Biochemist: The target is a SnoaL-like domain protein from Gammaproteobacteria: MTDQIDTADHILELERMTSRLLATGDVDKMMEYMAEDVKLLNPGMELLVGNHHEKEGLEAARDTEGLDMSFQPTGAEISSSGDMAFAYGEISMKLPDGSQQTEKYVTIWRKKHGKWQVVLQARNANE

The starting binder is a nanobody, numbered sequentially along its chain: DVQLVESGGGLVQPGGSLRLSCAASESYFWMFTMAWYRQGPGEQRELVAVIRPGGRADYADSVKGRFTISRDNAKNMVYLLMSNLRPEDTAVYYCNREDSGPWGQGTQVTVSS

The predicted pose of the binder on its target:
């Protein structure tokens, strides 16, 4: 028997789960949600393809004393087929010098073989 | 607008050591691959070493085993420890994001022959 088609609320649960993984610094678990060929559109950078880029960035952020980074999902929408979704929200960063930076973001999720993974992540600095 | 200030250069005898420093005013410093470049008299600027966000480094063949690049993401600092210096290491040294401009003033390293 098949379960109900996933909803936007399920995507928000995935976003909240990954937000908690970021907060605890569990990069290895976070990477389980990243597609191998994820596309990363980061502020001030060329397009990056490959989840090793995300892993390196997450480890650098975790290992930087005084850097606190968090995100809060605002909303999500899921395709009628139930296998693609996007979520969006805000990112807050406290930098080691005590200053603050904010961004907004979108993630694109894709369900494949019963598993949701992020296939694209875009971040845009508010300033 | 990123500001990069290089320091630590000077006059040194062959076989000596220097530690170069680079201070960056970039909010996203921890995300960028950083690099040291150098430009000798009458030469084009060349890549010396790179350091990735997580600390993995790569070096030009001419400096492998003698130079060590490092970074402190909390202080927005990149360093280049230069050991066993040779006259051919004489140059103005610049730090920057990999493949980025504009360039700072650099710091002069002069190895007496």
């Amino acid at each position: 028997m098949t379960d109900q088609i996933d909803t936007a609320d399920h995507i928000l649960e995935l976003e909240r789960m990954t937000s908690r993984l970021l907060a605890t610094g569990d990069v290895d678990k976070m990477m389980e949600y990243m597609a191998e060929d994820v596309k990363l559109l980061n502020p001030g950078m060329e397009l990056l393809v490959g989840n090793h880029h995300e892993k390196e960035g997450l480890e650098a952020a975790r290992d930087t004393e005084g850097l606190d980074m968090s995100f809060q999902p605002t909303g999500a929408e899921i395709s009628s087929s139930g296998d693609m979704a996007f979520a969006y929200g805000e990112i807050s960063m406290k930098l080691p010098d005590g200053s603050q930076q904010t961004e907004k973001y979108v993630t694109i999720w894709r369900k494949k073989h019963g598993k949701w993974q992020v296939v694209l992540q875009a971040r845009n600095a508010n300033e | 607008d990123v500001q990069l200030v290089e320091s630590g250069g000077g006059l040194v005898q062959p076989g000596g050591s220097l530690r170069l420093s680079c201070a960056a005013s970039e909010s996203y410093f921890w995300m960028f691959t950083m690099a040291w470049y150098r430009q000798g008299p009458g030469e084009q600027r060349e890549l010396v070493a790179v350091i990735r966000p997580g600390g993995r480094a790569d070096y030009a063949d001419s400096v492998k085993g003698r130079f060590t690049i490092s970074r402190d993401n909390a202080k927005n600092m990149v360093y280049l420890l230069m050991s066993n210096l040779r006259p051919e290491d004489t140059a103005v040294y610049y730090c920057n994001r990999e493949d980025s401009g504009p360039w700072g003033q650099g710091t002069q390293v002069t190895v007496s022959s």

All structures and outcomes here are computed predictions, not measurements.

Should changing the binder's Ser27 to Met make it bind worse than the starting design, our baseline?

Structural biologist: No, predicted binding is about the same, so Ser27 stays. In CDR1, the serine touches and hydrogen-bonds to target Gln101. Methionine gives up that bond but lies against both Gln101 and target Leu95, perhaps an even trade. Binder Ala74 also loses contact with target Pro96.

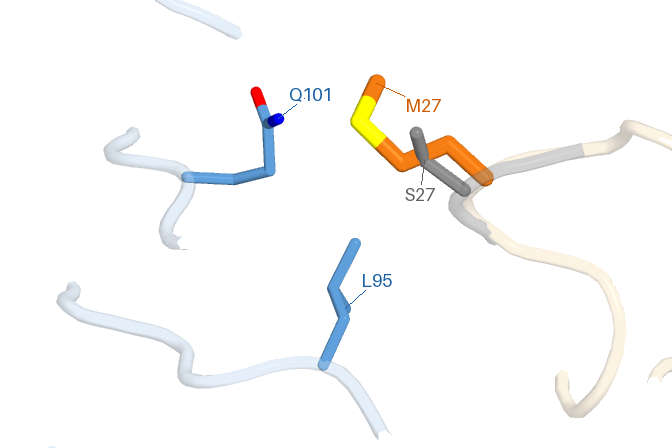
Ser27 to Met near target Leu95 and Gln101, with the old side chain gray, the new one orange and target residues blue. Each close-up shows one of several predicted models, with close polar atoms joined by dashes; the text counts only contacts that most of the models share.

Biochemist: Does Tyr28 to Arg with Arg97 to Tyr weaken or strengthen the association?

Structural biologist: It greatly weakens the predicted association. In the baseline, Tyr28 in CDR1 rests against target Pro43, Met93 and Glu103 and hydrogen-bonds to that glutamate, while Arg97 in CDR3 bonds to the backbone of target Gly44. The candidate cannot be placed reliably, and either change could be responsible.

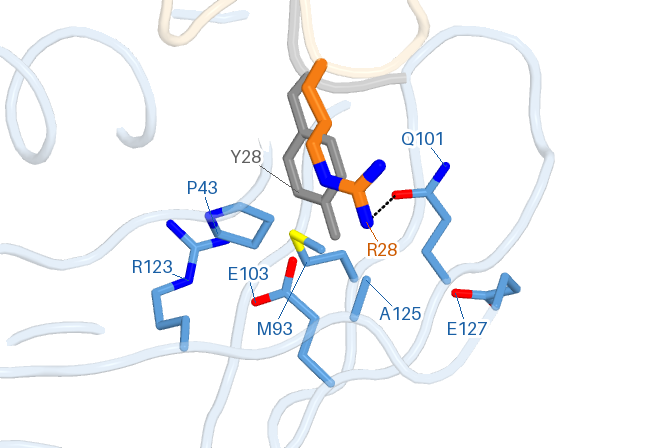
Tyr28 to Arg, with target Pro43, Met93 and Glu103.

Biochemist: Is Trp30 to Phe with Asp99 to Asn likely to gain or lose affinity?

Structural biologist: It is predicted to gain, and both changes enter the baseline. Trp30 in CDR1 covers a nonpolar target patch of Ala60, Ala61, Leu67 and Met69, and the smaller phenylalanine retains Ala61 and Leu67. Position 99 in CDR3 loses a negative charge but has no consistent contact either way. The contacts don't explain the gain.

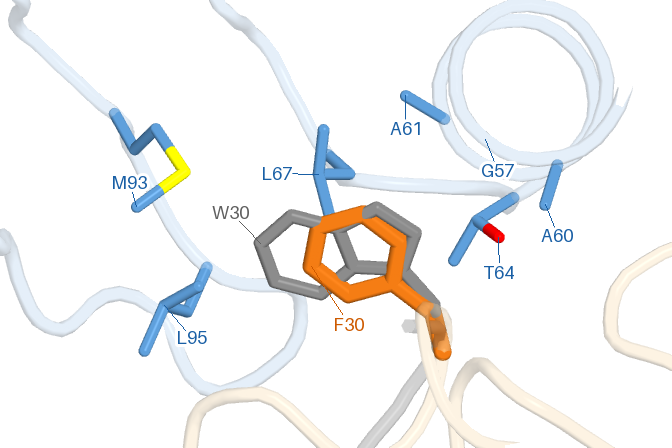
Trp30 to Phe, with target Ala60, Ala61 and Leu67.

Biochemist: Does Arg52 to Tyr with Pro53 to Arg disrupt the association?

Structural biologist: Yes, severely, in the prediction. Arg52 in CDR2 forms a salt bridge with target Glu56, which the neutral tyrosine only grazes. Position 53 goes from brushing target Glu56 and Ala60 to bonding with the backbone of target His53, and the binder's own Arg56 picks up a bridge to Glu56. These new links apparently cannot compensate.

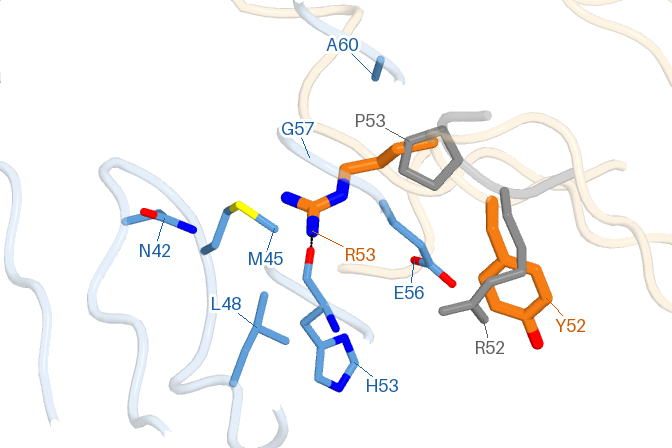
Arg52 to Tyr and Pro53 to Arg, with target His53, Glu56 and Ala60.

Biochemist: With Ser27 to Asn and Arg52 to Asn, does it bind less or more avidly?

Structural biologist: Far less avidly, by prediction, with no dependable bound arrangement. Ser27 only skims target Leu95 and Gln101 in this baseline, whereas Arg52 pairs with target Glu56. A short, neutral asparagine cannot replace that salt bridge, a plausible cause, though the changes aren't separated.

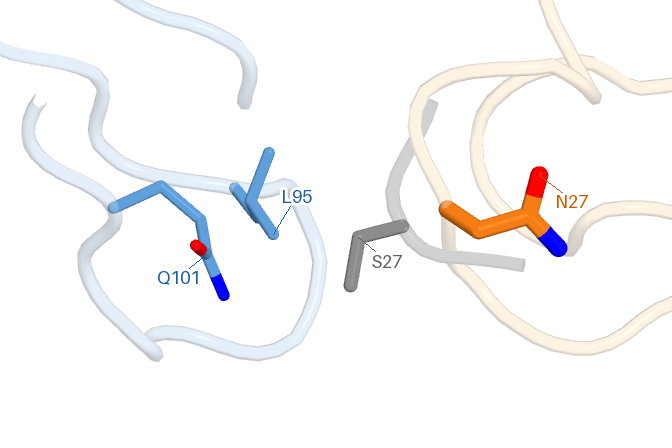
Ser27 to Asn, overlaid on the baseline pose near target Leu95 and Gln101.

Biochemist: Up, down or flat: where does binding go with Tyr28 to Asp and Arg97 to Ser?

Structural biologist: Predicted binding goes sharply down, and the binder's placement becomes uncertain. Aspartate would replace the ring on target Met93 with a negative charge near target Glu103, and serine is probably too short to reach target Gly44.

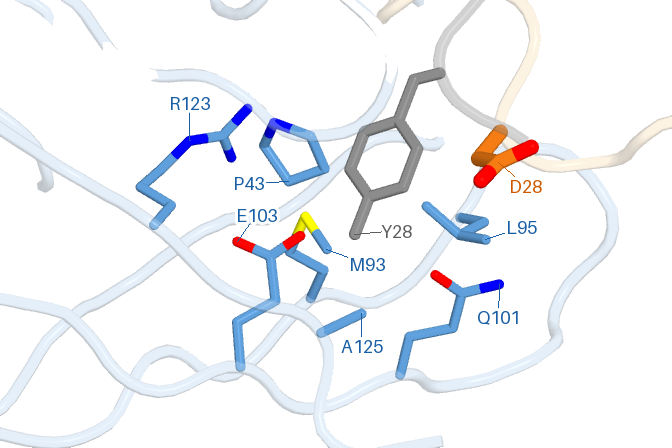
Tyr28 to Asp, with target Pro43, Met93 and Glu103.

Biochemist: Should Met31 to Lys bind worse than the baseline?

Structural biologist: Yes, it is expected to bind far worse. Met31 in CDR1 nestles against target Asn42 and Met45; with lysine, no convincing complex emerges. Its positive charge would sit near target Arg123, so repulsion is a reasonable inference.

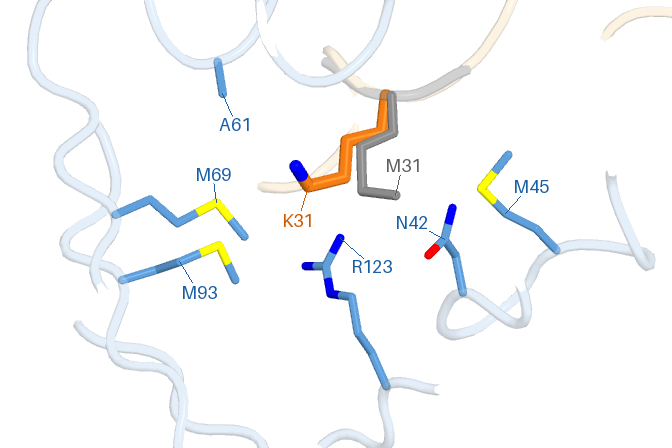
Met31 to Lys, overlaid on the baseline pose near target Asn42, Met45 and Arg123.

Biochemist: Do Phe30 to Leu and Phe32 to Leu together weaken or strengthen binding?

Structural biologist: They weaken computed binding greatly, leaving no trustworthy pose. In CDR1, Phe30 contacts target Ala61 and Leu67, and Phe32 leans on target Met45. Leucine is also hydrophobic, so the size or flat face of at least one ring probably matters.

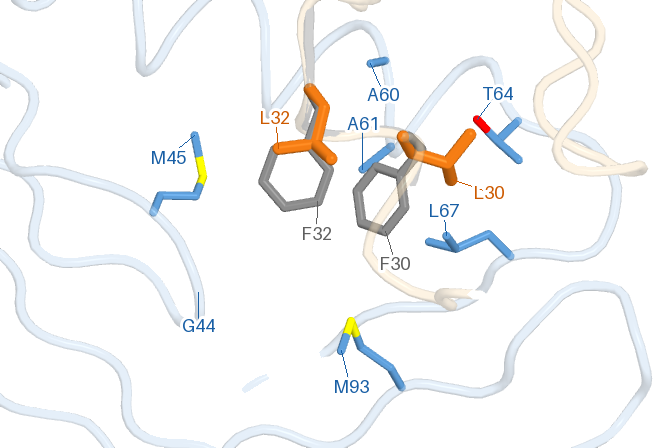
Phe30 to Leu and Phe32 to Leu, overlaid on the baseline pose near target Met45, Ala61 and Leu67.

Biochemist: Would Met31 to Glu gain or lose affinity?

Structural biologist: It gains predicted affinity, and Glu31 joins the baseline. Where methionine lay against target Asn42 and Met45, glutamate forms a salt bridge with target Arg123. Charge complementarity would explain both this gain and the loss with lysine.

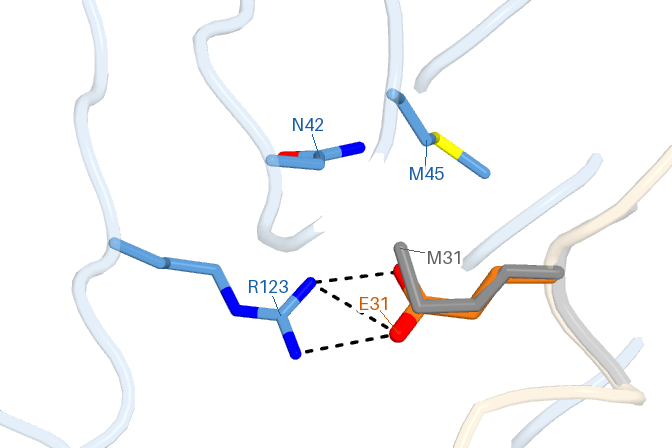
Met31 to Glu, with target Asn42, Met45 and Arg123.

Biochemist: Is the association disrupted by Tyr28 to Ser with Asn99 to His?

Structural biologist: Yes, the modelled association is weaker. Serine keeps none of the tyrosine's contacts with target Pro43, Met93 and Glu103, and binder Phe30 loses the contact it makes with Met93 in this baseline. Position 99 hardly reaches target Glu46 before or after, so the missing tyrosine is the likelier cause.

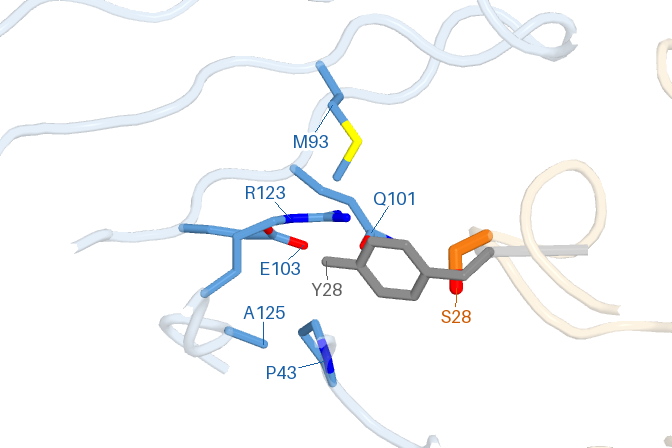
Tyr28 to Ser, with target Pro43, Met93 and Glu103.

Biochemist: Does the candidate with Phe32 to Glu and Arg52 to Lys bind less or more avidly?

Structural biologist: Much less avidly, according to the prediction, which finds no reliable placement. Glutamate would put a charge against the nonpolar side chain of target Met45. Lysine stays positive but may meet target Glu56 less well than arginine's forked tip does. Either could contribute.

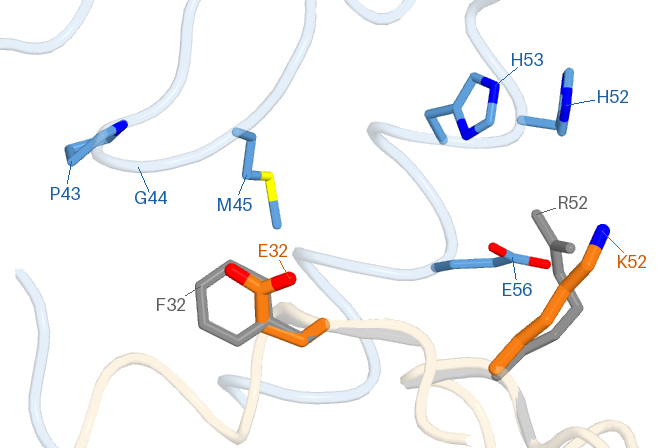
Phe32 to Glu and Arg52 to Lys, overlaid on the baseline pose near target Met45 and Glu56.

Biochemist: Tyr28 to Phe with Glu31 to His: up, down or flat?

Structural biologist: Far down in computed binding, with the pose unresolved. Phenylalanine keeps the ring but lacks a hydroxyl to offer target Glu103, and a mostly neutral histidine cannot replace the salt bridge to target Arg123. Their separate costs are unknown.

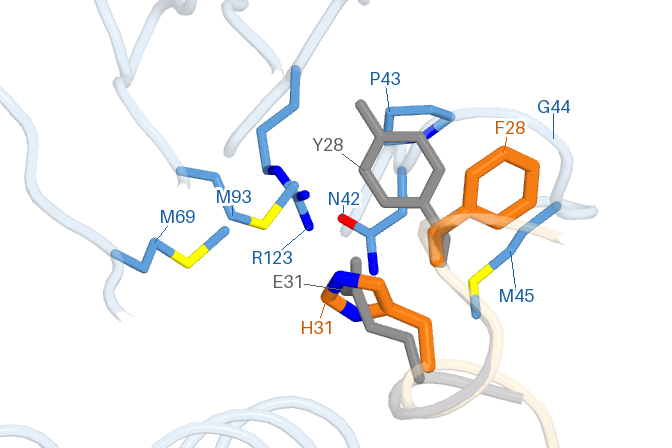
Tyr28 to Phe and Glu31 to His, overlaid on the baseline pose near target Pro43, Met93 and Arg123.

Biochemist: Should Glu31 to Tyr bind worse than the baseline?

Structural biologist: Yes, predicted binding is far worse, and no credible complex appears. Tyrosine removes the charge that pairs with target Arg123. Since neutral methionine is tolerated here, the rigid ring may also be too bulky.

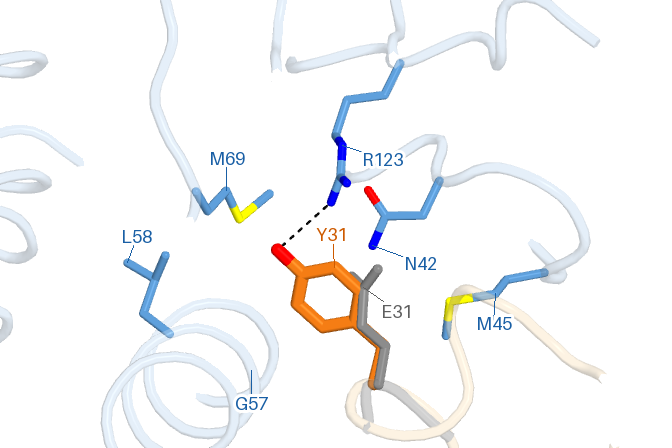
Glu31 to Tyr, with target Asn42, Met45 and Arg123.

Biochemist: Does Arg52 to Trp with Gly54 to Ala weaken or strengthen the association?

Structural biologist: It strengthens the predicted association, and both changes carry forward. Tryptophan gives up the salt bridge but still lies against target Glu56. Gly54 only brushes target Glu56 and Ala60, whereas alanine presses on Glu56 and hydrogen-bonds to it through its own backbone. Binder Pro53 also settles against that glutamate. A closer CDR2 fit may outweigh the lost charge pair, though neither change can take sole credit.

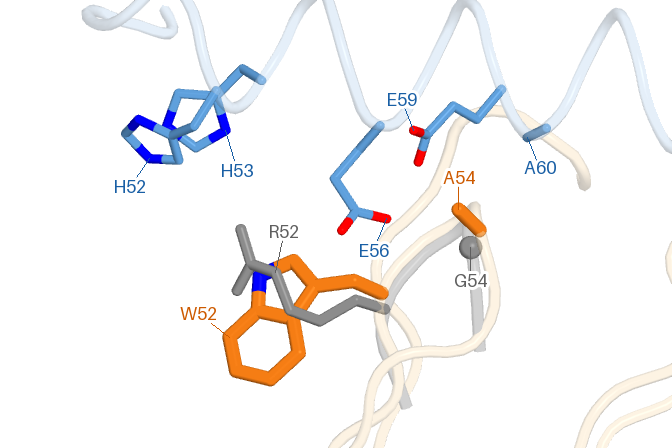
Arg52 to Trp and Gly54 to Ala, with target Glu56 and Ala60.

Biochemist: Is affinity likely to be gained or lost with Phe30 to Leu and Pro53 to Phe?

Structural biologist: A large loss is predicted, with no well-defined pose. Phe30 now spans target Ala60, Ala61, Leu67 and Met93, which leucine may cover poorly. Replacing the compact proline beside target Glu56 with a large ring could also crowd or reshape CDR2.

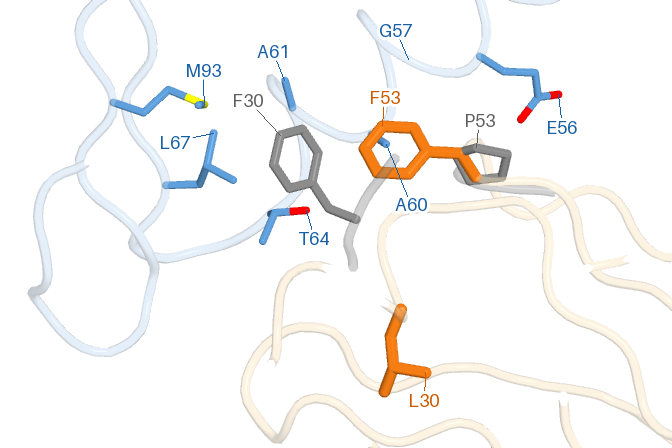
Phe30 to Leu and Pro53 to Phe, overlaid on the baseline pose near target Glu56, Ala60, Leu67 and Met93.

Biochemist: Does Phe30 to Trp with Ala54 to Ser disrupt binding?

Structural biologist: No, modelled binding is about the same, and the baseline stands. Tryptophan occupies the same nonpolar patch, exchanging target Met93 for Met69. Serine keeps the backbone bond to target Glu56, adds a side-chain bond to it, and shifts its packing to target Glu59. The changes may each be neutral or may offset one another.

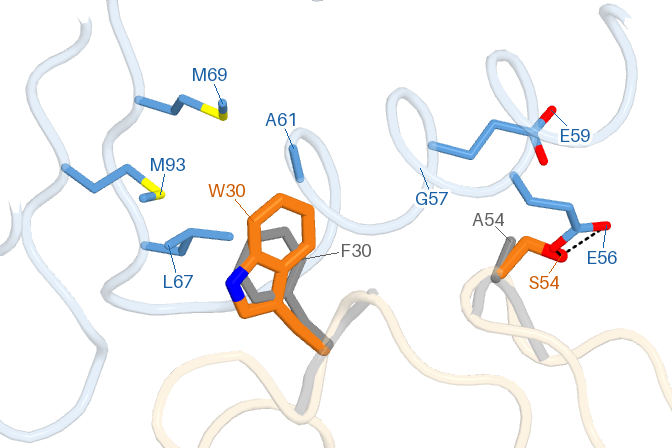
Phe30 to Trp and Ala54 to Ser, with target Glu56, Glu59, Met69 and Met93.

Biochemist: Does Pro53 to Val bind less or more avidly?

Structural biologist: Less avidly, as predicted here. Valine retains contact with target Glu56 and adds Ala60, but binder Trp52 loses its hold on Glu56, and binder Phe30 loses target Ala60 and Met93. Proline's constrained backbone may help position those rings.

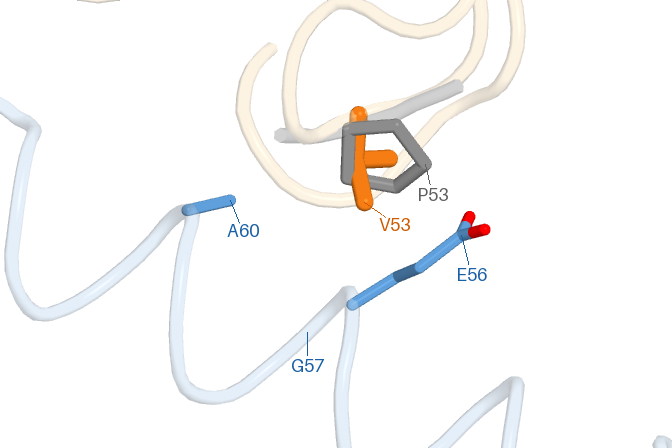
Pro53 to Val, with target Glu56, Gly57 and Ala60.

Biochemist: Which design is best overall?

Structural biologist: The one combining Trp30 to Phe, Met31 to Glu, Arg52 to Trp, Gly54 to Ala and Asp99 to Asn. It is predicted to bind far better than the start, with a confidently modelled interface.

Its sequence is: DVQLVESGGGLVQPGGSLRLSCAASESYFFEFTMAWYRQGPGEQRELVAVIWPAGRADYADSVKGRFTISRDNAKNMVYLLMSNLRPEDTAVYYCNRENSGPWGQGTQVTVSS

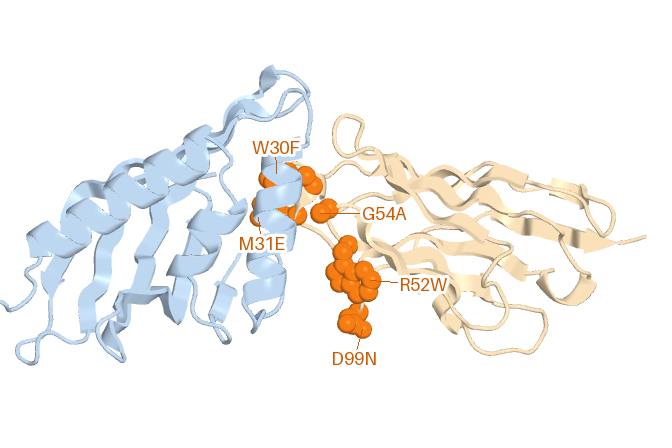
The final complex, with the target pale blue, the binder pale orange and side chains that differ from the start as orange spheres.

Biochemist: What does this target want from a binder?

Structural biologist: The predictions favor an aromatic CDR1 with a well-placed acid: Tyr28 against target Met93 and Glu103, phenylalanine or perhaps tryptophan at 30 on the patch around target Leu67, Phe32 on target Met45, and Glu31 paired with target Arg123.

In CDR2 they favor surrounding target Glu56 with Trp52, Pro53, a small residue at 54 and a salt bridge from binder Arg56. Binder Arg97 keeps its bond to target Gly44, though its contribution is never isolated, and framework Asn73 and Ala74 touch target Thr64 and Pro96.

They most directly disfavor lysine or tyrosine at binder position 31 and valine at 53. Paired changes also argue against removing the rings at 28, 30 and 32.